# Fitting a nanobody to a beetle lectin

The surface this nanobody covers, on a galactose-binding lectin from Tenebrioninae, is a patch of short strands and loops that includes the end of the target chain. It offers valine, cysteine, proline and tyrosine side chains for packing, and exposed backbone for hydrogen bonds. All structures and binding outcomes here are computed, not measured.

Target sequence: MNSCPPSCCCHPHYRRIEKCTVIAQIYQKCVPQPRNRVVIVNPQTCMVLDASQYQVKLQTYTGCPTQLWWLECTQNGNFLIVNVANGKVLDIEGGAKSCARLITFEKHGRANQQWRIDSCDSTLVNPCTNLAMDVDKGVMYEGQGLIAYPKHGKINQKFCIQFN

Starting binder sequence: QVQLVESGGGLVQAGGSLRLSCGASGTSYTILMAGWYRQASGKQRELVASILLSGNTHYADSVKGRFTISRDNAKNTVYLQMNSLKPEDTAVYYCKAALRSPSGGGAYWGQGTQVTVSS

Predicted structure:
Amino acid sequence: MNSCPPSCCCHPHYRRIEKCTVIAQIYQKCVPQPRNRVVIVNPQTCMVLDASQYQVKLQTYTGCPTQLWWLECTQNGNFLIVNVANGKVLDIEGGAKSCARLITFEKHGRANQQWRIDSCDSTLVNPCTNLAMDVDKGVMYEGQGLIAYPKHGKINQKFCIQFN
Amino acid sequence: QVQLVESGGGLVQAGGSLRLSCGASGTSYTILMAGWYRQASGKQRELVASILLSGNTHYADSVKGRFTISRDNAKNTVYLQMNSLKPEDTAVYYCKAALRSPSGGGAYWGQGTQVTVSS
């Protein structure tokens, strides 16, 4: 099983790590937390993940529970990403395969529900396959669906987790 | 009753600087994230810079190295420092912020402030 250290590495802008300390502390500790509610933000658009529909979508922030999540540590140091509104977890539909939709699904904790936070490039990655959370087609409009796609780190794969 | 108030716009010669401010009024709200957007006459509104509660920032390619977004959480205020201004930076600049309160949240726009850069 691949390790997922959160260390930000080597970019001239890495000093931003101090500002993301809360997320890195959660990841580094991987201990039971109070169910702190977070939003998952694409920083280029300031839109957030929303689970009001079957496929998770990028939407304008409203503060509704469909846009709120909490992170649950797994035994191997990855995270399940649990939606506040429905209690389900972020899931790569049909197993961890490329171009599959991101949905919320009943928790089972298998590989297609596990995520690592790569803080150096601000990506959320399925550690088994290295598929990243991705705004479909690279089009950053409200309502655009999320998919799993080979990691490339471009703007449509940039996400920050932030306390709500 | 949440209201975003922008200030700091005006007329400036090319090469000059301006500092825009955006504050949320009347409130116990927290700015979770904010962005500065601009709309030049006849064009679509575009993101200039964004900042998260954590301090993480993002910039449009056209302003990298010249503009700096920052925030003062104690004052519930977001700033845009604009240096080395060019005529193509002329636009109405809008603040957009996602605000959280104990009772919920929402995203809000300011009314805009004109920035004009003369050659």
């Amino acid at each position: 099983m691949n390790s997922c250290p959160p260390s930000c590495c080597c970019h001239p802008h890495y000093r931003r790590i101090e500002k993301c300390t809360v997320i890195a502390q959660i990841y580094q500790k991987c201990v039971p937390q109070p169910r702190n509610r977070v939003v998952i933000v694409n920083p280029q658009t300031c839109m957030v993940l929303d689970a009001s529909q079957y496929q998770v979508k990028l939407q304008t922030y409203t503060g509704c529970p469909t846009q709120l999540w909490w992170l649950e540590c797994t035994q191997n140091g990855n995270f399940l990403i649990v939606n506040v509104a429905n209690g389900k977890v972020l899931d790569i539909e049909g197993g961890a395969k490329s171009c599959a939709r991101l949905i919320t699904f009943e928790k089972h904790g298998r590989a297609n529900q596990q995520w690592r936070i790569d803080s150096c490039d601000s990506t959320l990655v399925n550690p088994c396959t290295n598929l990243a959370m991705d705004v479909d087609k690279g089009v950053m409009y409200e309502g655009q669906g999320l998919i799993a796609y080979p990691k490339h780190g471009k703007i449509n794969q940039k996400f920050c987790i932030q306390f709500n | 009753q949440v209201q975003l108030v922008e200030s700091g716009g005006g007329l400036v010669q090319a090469g000059g600087s301006l500092r825009l401010s955006c504050g949320a009024s009347g409130t116990s709200y927290t700015i979770l994230m904010a962005g500065w957007y601009r709309q030049a006459s006849g064009k679509q509104r575009e993101l200039v810079a964004s900042i998260l509660l954590s301090g993480n920032t993002h910039y449009a390619d056209s302003v990298k190295g010249r503009f700096t977004i920052s925030r003062d959480n104690a004052k519930n205020t977001v700033y845009l420092q604009m240096n080395s201004l060019k005529p193509e930076d002329t636009a109405v600049y809008y603040c957009k912020a996602a605000l959280r309160s104990p009772s919920g949240g929402g995203a809000y726009w300011g009314q805009g402030t004109q920035v004009t850069v003369s050659s």

Residues are numbered sequentially along each chain, not by an antibody scheme. The binder's three variable loops are CDR1, CDR2 and CDR3.

In the starting design, CDR1 places Leu32 against target Tyr61 and Asn164, and Met33 among a group of hydrophobic side chains. In CDR2, Ser50 hydrogen bonds to the backbone of target Pro43, while Leu52 and Leu53 meet target Cys160 and Gln162. CDR3 holds target Tyr61 through Ala98 and Ala107, and target Asn164 through Arg100. Each new design mutates the running best binder and is compared with it.

## CDR1 and its neighbouring loops

Is binding gained or reduced when methionine 33 goes to isoleucine and serine 54 to aspartate?

Prediction: Gained, and this design becomes the running best. In CDR1, Met33 lies against target Val41, Cys46, Val48 and Tyr61, whereas the shorter, branched isoleucine keeps only Val41 and Cys46. In CDR2, Ser54 grazes target Lys19 and Gln162, and aspartate grazes only Gln162.

New hydrogen bonds appear elsewhere: binder Tyr37 and Lys96 reach the backbone of target Gln44 and Thr45, respectively, and binder Gly105 pairs backbone to backbone with target Thr62. Binder Leu32 loses its bond to target Gln162, and binder His58 leaves target Gln44. The binder may be settling differently, but this design cannot separate the two mutations.

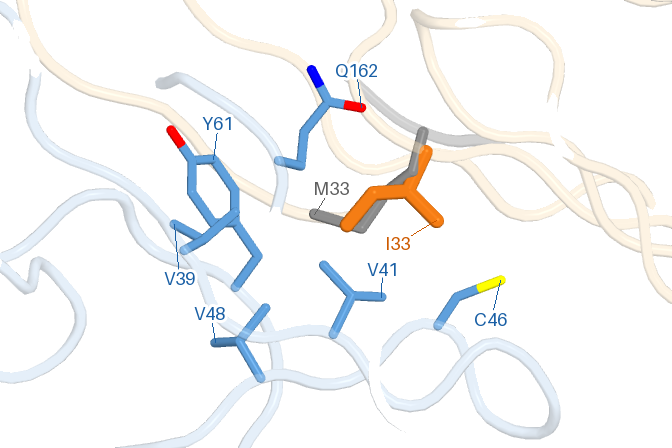
Methionine 33 to isoleucine near target Val41, Cys46, Val48 and Tyr61, with the old side chain gray, the new one orange and target residues blue. Dashes in these pictures mark polar contacts in a single prediction; the text counts only contacts that most of the models share.

Say we mutate lysine 96 to arginine. Gain, loss, or no real change in binding?

Prediction: Loss, so Lys96 stays. At the base of CDR3, lysine donates a hydrogen bond to the backbone of target Thr45. Arginine gives this up and only brushes target Thr60. Both are positively charged, so lysine's reach and compact tip probably matter more than charge alone.

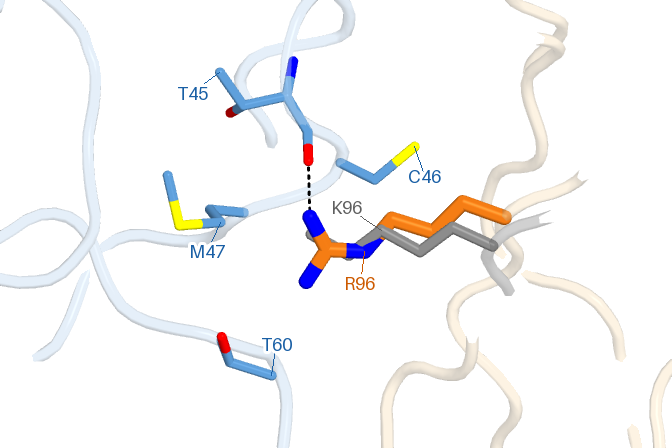
Lysine 96 to arginine, with target Thr45, Cys46, Met47 and Thr60.

True or false: the glycine 106 to phenylalanine design would outperform the running best.

Prediction: False, it would underperform badly. Gly106 in CDR3 lightly touches target Tyr61 and Thr62, and the binder residues on either side bond to their backbone. With phenylalanine, the binder cannot be placed reliably. A large ring may disturb this close pairing of backbones.

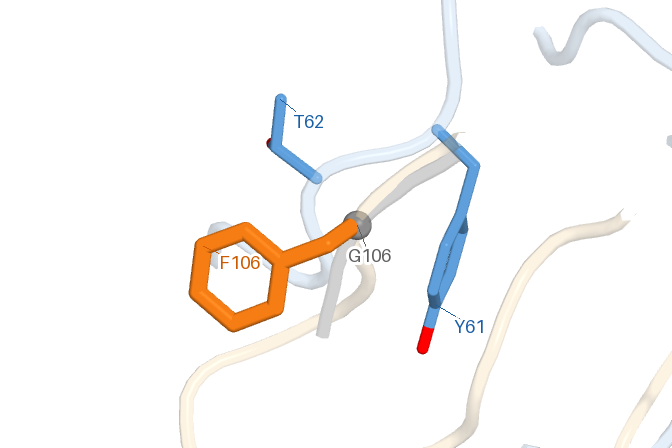
Glycine 106 to phenylalanine, overlaid on the earlier pose beside target Tyr61 and Thr62.

Claim: changing glycine 35 to leucine and aspartate 54 to threonine makes a better binder than the running best. Agree or disagree?

Prediction: Disagree; it is expected to bind far worse. Binder Gly35, at the end of CDR1, just reaches target Cys46, and binder Asp54 just reaches target Gln162. The new design has no dependable arrangement on the target. Leucine may crowd the interface, threonine may unsettle CDR2, or both.

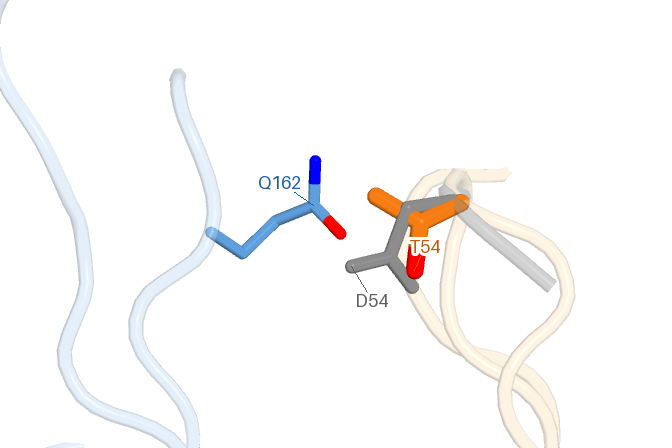
Aspartate 54 to threonine, overlaid on the earlier pose near target Gln162.

Is binding gained or reduced with isoleucine 33 to tyrosine plus leucine 53 to valine?

Prediction: Greatly reduced. Binder Ile33 rests on target Val41 and Cys46, while the backbone of Leu53 in CDR2 bonds to target Gln162. After the mutations, the binder's position is uncertain. Tyrosine may be too broad for a site that accepts methionine and isoleucine, but valine could equally be responsible.

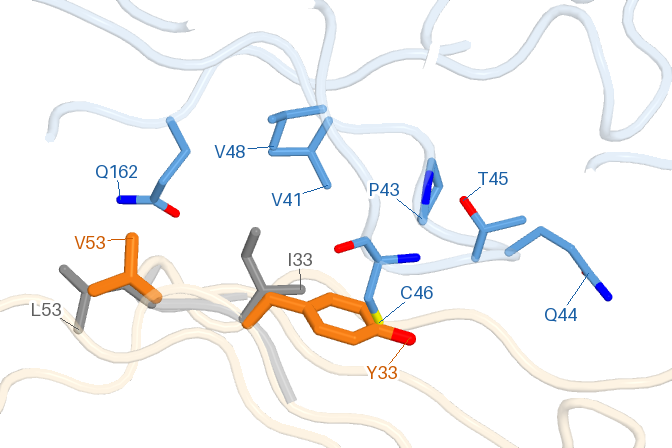
Isoleucine 33 to tyrosine and leucine 53 to valine, overlaid on the earlier pose with target Val41, Cys46 and Gln162.

## Along CDR2 and CDR3

Suppose we change asparagine 56 to arginine. Gain, loss, or no real change?

Prediction: Gain, and Arg56 joins the running best. Asn56 in CDR2 has no lasting contact with the target. Arginine lies against target Tyr14 and hydrogen bonds to the backbone of target Ile161. Its length apparently bridges a gap that asparagine cannot, and its flat guanidinium group suits both aromatic rings and backbone carbonyls.

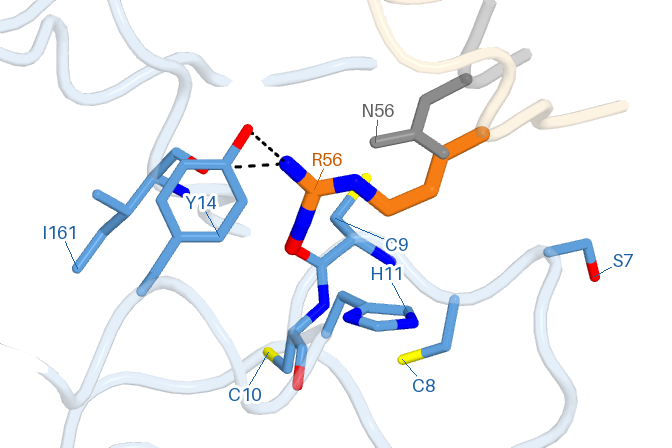
Asparagine 56 to arginine, with target His11, Tyr14 and Ile161.

True or false: serine 101 to glycine would improve on the running best.

Prediction: False, it would fall far short. Ser101 in CDR3 makes no consistent target contact, yet the glycine design finds no reliable placement. The contacts do not explain this, though a change in the loop's shape is possible.

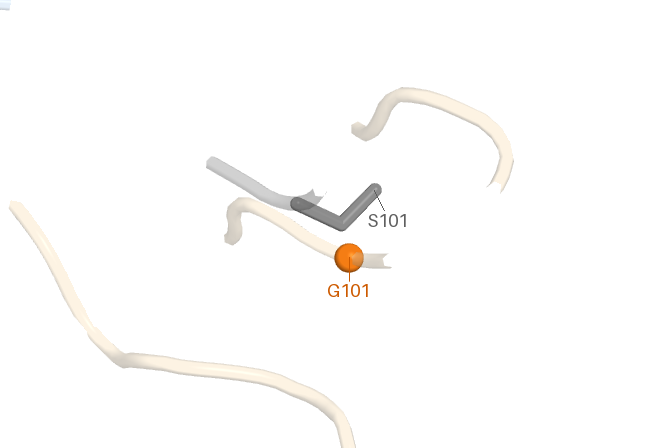
Serine 101 to glycine, overlaid on the earlier pose, with no target residue near enough to draw.

Claim: the arginine 56 to valine design binds better than the running best. Agree or disagree?

Prediction: Disagree; its modelled binding is much weaker. Binder Arg56 reaches target Tyr14 and the backbone of target Ile161, while valine holds on to nothing. A short side chain with no hydrogen bond donor seems poorly suited to this gap, and Arg56 stays.

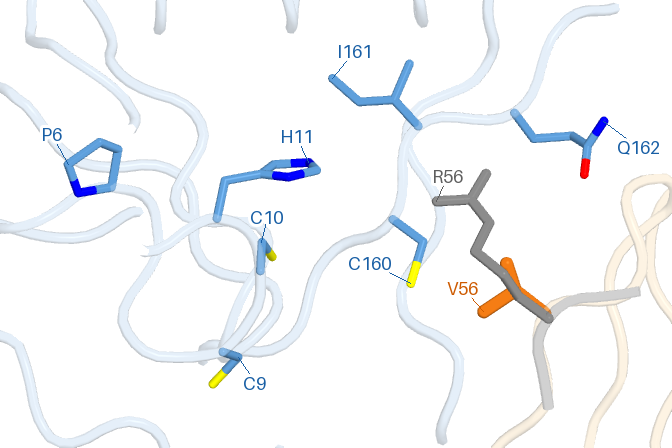
Arginine 56 to valine, with target Cys160, Ile161 and Gln162.

Is binding gained or reduced with serine 101 to leucine?

Prediction: Sharply reduced. Binder Ser101 has no steady partner on the target to lose, but leucine leaves the complex poorly defined. Again the contacts offer no explanation. Since both a smaller and a larger residue fare badly, serine may help CDR3 hold its shape.

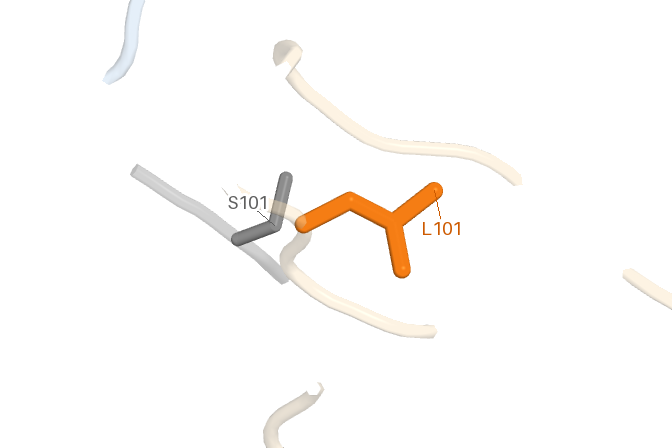
Serine 101 to leucine, overlaid on the earlier pose, with no target residue in drawing range.

Say we combine arginine 56 to glutamine with histidine 58 to isoleucine. Gain, loss, or no real change?

Prediction: No real change, so neither CDR2 mutation is kept. Binder position 56 trades target Tyr14 and Ile161 for packing against target Lys19. Isoleucine at 58 rests on target Pro43, as histidine does. Binder Ile33 and Leu52 also pick up target Pro43 and Val41, respectively, and the backbone of binder Asp54 bonds to target Gln162. These additions may offset the lost arginine contacts, though the effect of each mutation alone is unknown.

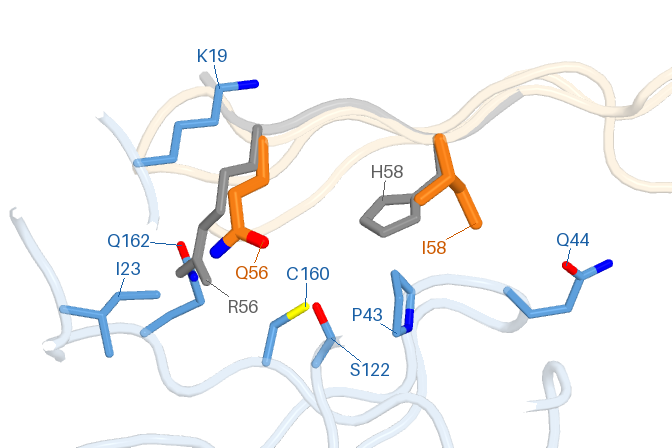
Arginine 56 to glutamine and histidine 58 to isoleucine near target Lys19, Pro43 and Cys160, with the old binder overlaid on the new pose.

## The end of CDR1 and the CDR2 turn

True or false: the glycine 35 to aspartate design would outperform the running best.

Prediction: False, it would do far worse. Binder Gly35 skims target Cys46, and with aspartate there is no trustworthy placement. The site may lack room for a side chain, and burying a charge would add to the cost. Crowding would also fit the earlier design containing leucine here.

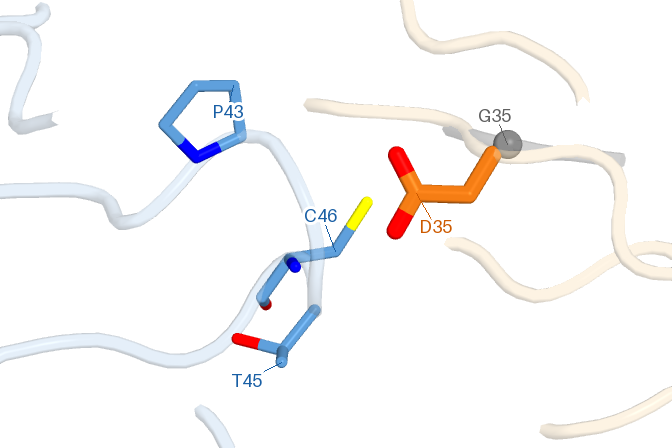
Glycine 35 to aspartate, overlaid on the earlier pose beside target Pro43, Thr45 and Cys46.

Claim: returning aspartate 54 to serine gives a better binder than the running best. Agree or disagree?

Prediction: Disagree; it is computed to bind much worse. Binder Asp54 only grazes target His13 and Gln162, and serine likewise grazes target Cys20 and Gln162. The clearer change is at binder Arg56, which swaps its bond to the backbone of target Ile161 for one to target Ser122. Aspartate may therefore act indirectly, with its negative charge helping to orient the arginine or the loop.

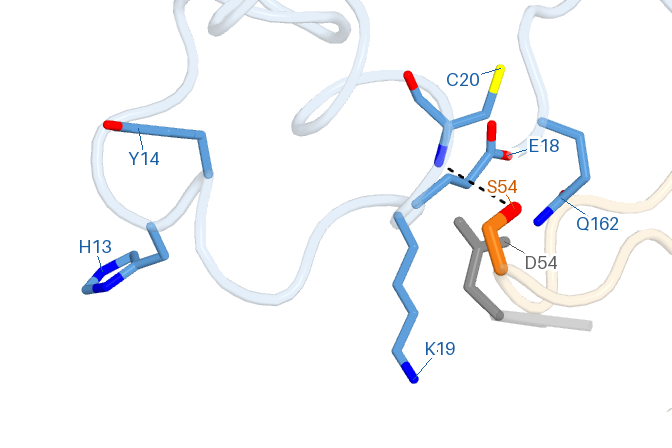
Aspartate 54 to serine, with target His13, Cys20 and Gln162.

Is binding gained or reduced with aspartate 54 to threonine alone?

Prediction: Heavily reduced. The light contacts of binder Asp54 with target His13 and Gln162 give way to an uncertain complex. Neither small hydroxyl side chain replaces aspartate, which supports a role for the carboxylate. It also means that the earlier paired loss cannot simply be blamed on leucine at binder position 35.

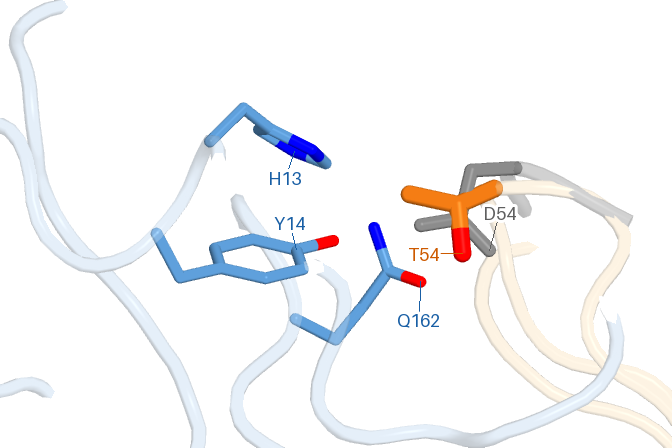
Aspartate 54 to threonine, overlaid on the earlier pose with target His13, Tyr14 and Gln162.

## Around target Tyr61 and Pro43

Suppose we mutate leucine 99 to phenylalanine. Gain, loss, or no real change?

Prediction: A large loss. Leu99 in CDR3 has only glancing contact with target Tyr61, and the phenylalanine design cannot be positioned with confidence. So slight a contact does not account for the result. The ring may fit poorly within the binder itself.

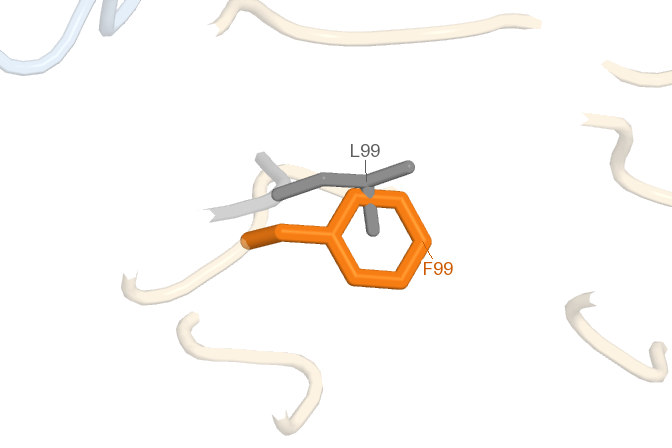
Leucine 99 to phenylalanine, with no target residue close enough to show.

True or false: glycine 106 to glutamine would beat the running best.

Prediction: False, it would trail far behind. Binder Gly106 sits lightly against target Tyr61 and Thr62, and glutamine leaves no clear binding arrangement. A flexible polar side chain fails here as the aromatic one does, suggesting that the loop needs glycine's small size or unusual backbone angles.

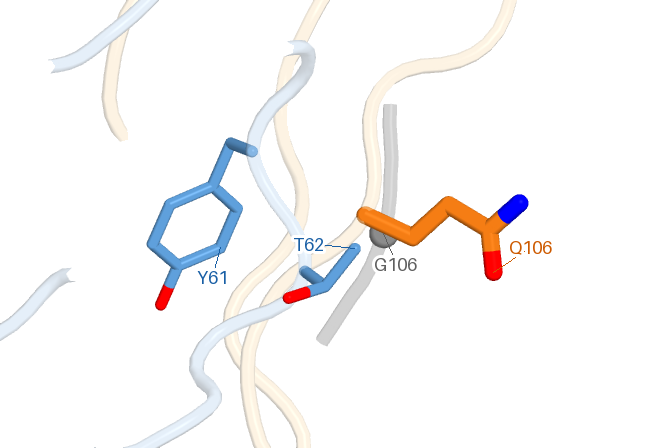
Glycine 106 to glutamine, overlaid on the earlier pose beside target Tyr61 and Thr62.

Claim: the alanine 98 to asparagine design is a better binder than the running best. Agree or disagree?

Prediction: Disagree; far weaker binding is expected. The methyl group of Ala98 in CDR3 nestles against target Tyr61. With asparagine, the binder's placement becomes unreliable. A larger, polar amide probably lacks both space and hydrogen bond partners there.

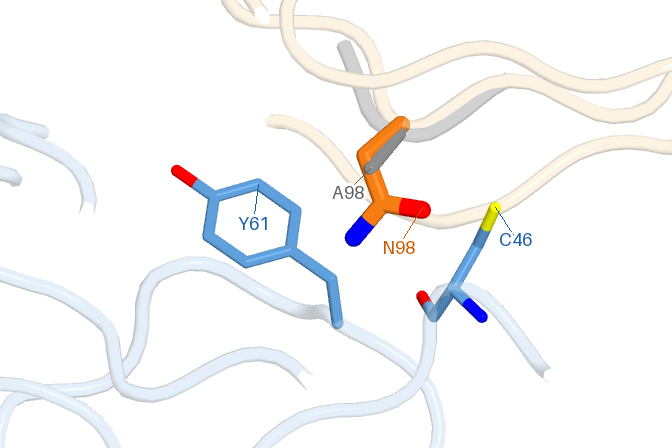
Alanine 98 to asparagine, overlaid on the earlier pose with target Cys46 and Tyr61.

Is binding gained or reduced with glycine 105 to valine?

Prediction: Reduced by a wide margin. Gly105 in CDR3 shares a backbone hydrogen bond with target Thr62, while the valine design has no well-defined position. Valine's branching restricts backbone angles, so it may block the conformation that this bond requires.

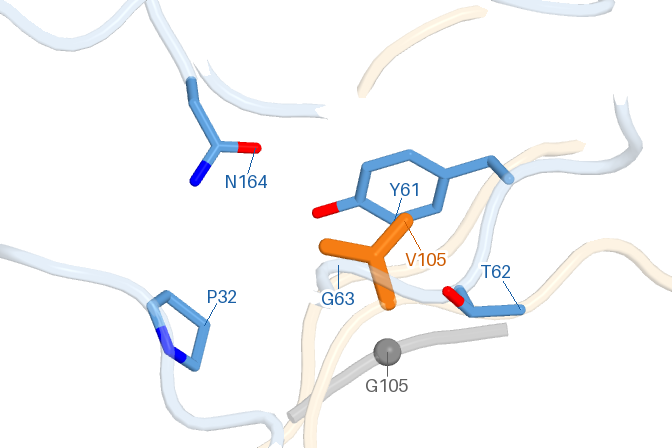
Glycine 105 to valine, overlaid on the earlier pose near target Tyr61, Thr62 and Gly63.

Say we change histidine 58 to phenylalanine. Gain, loss, or no real change?

Prediction: Gain, and this design becomes the running best. His58 in CDR2 rests on target Pro43. Phenylalanine keeps that contact and extends to target Cys160, which binder Arg56 now also meets. A broad nonpolar ring seems to span this proline and cysteine patch better than histidine or the isoleucine tried earlier.

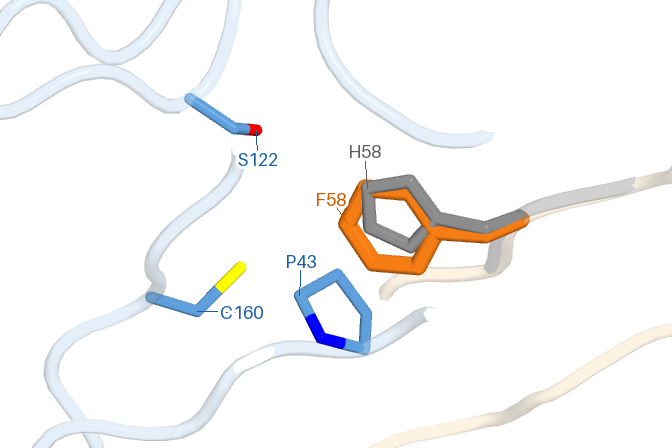
Histidine 58 to phenylalanine near target Pro43, Ser122 and Cys160, with the old binder overlaid on the new pose.

## The whole interface

The best design overall carries methionine 33 to isoleucine, serine 54 to aspartate, asparagine 56 to arginine and histidine 58 to phenylalanine. It is predicted to bind far better than the starting design, and its interface is modelled with confidence.

Final binder sequence: QVQLVESGGGLVQAGGSLRLSCGASGTSYTILIAGWYRQASGKQRELVASILLDGRTFYADSVKGRFTISRDNAKNTVYLQMNSLKPEDTAVYYCKAALRSPSGGGAYWGQGTQVTVSS

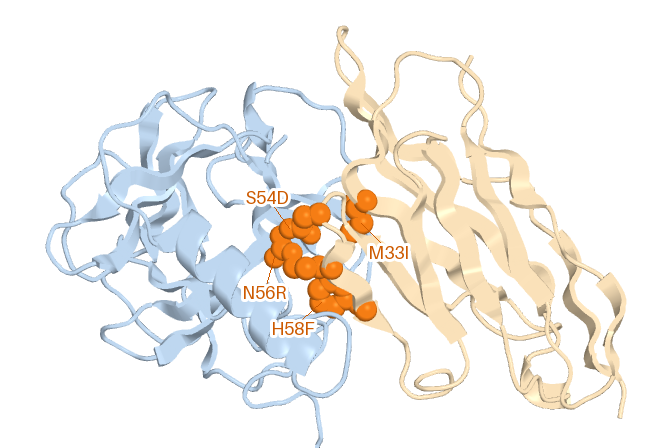
The final complex, with the target pale blue, the binder pale orange and the side chains that differ from the start as orange spheres.

The predictions favor a binder that covers the target's small hydrophobic patches and hydrogen bonds to the backbone around them. Binder Ile33 supplies aliphatic packing against target Val41, Pro43 and Cys46, although its benefit is never isolated. Binder Tyr37, Ser50 and Lys96 bond to the target backbone from Pro43 to Thr45, with lysine preferred over arginine at 96.

In CDR2, they favor a nonpolar ring at 58 across target Pro43 and Cys160, and a long hydrogen bond donor at 56 that reaches target Ile161. Aspartate is preferred over serine or threonine at 54, beside the leucines at 52 and 53 that hold the target's last strand.

Around target Tyr61 and Thr62, they favor small residues: binder Ala98, Gly105 and Gly106, with Gly105 and Ala107 pairing to the target backbone. The changes to avoid are added bulk at binder positions 35, 98, 105 and 106, and a short hydrophobic side chain at 56. Binder Leu99 and Ser101 are also best kept, since every replacement tried is predicted to weaken binding greatly even though they have little or no contact with the target.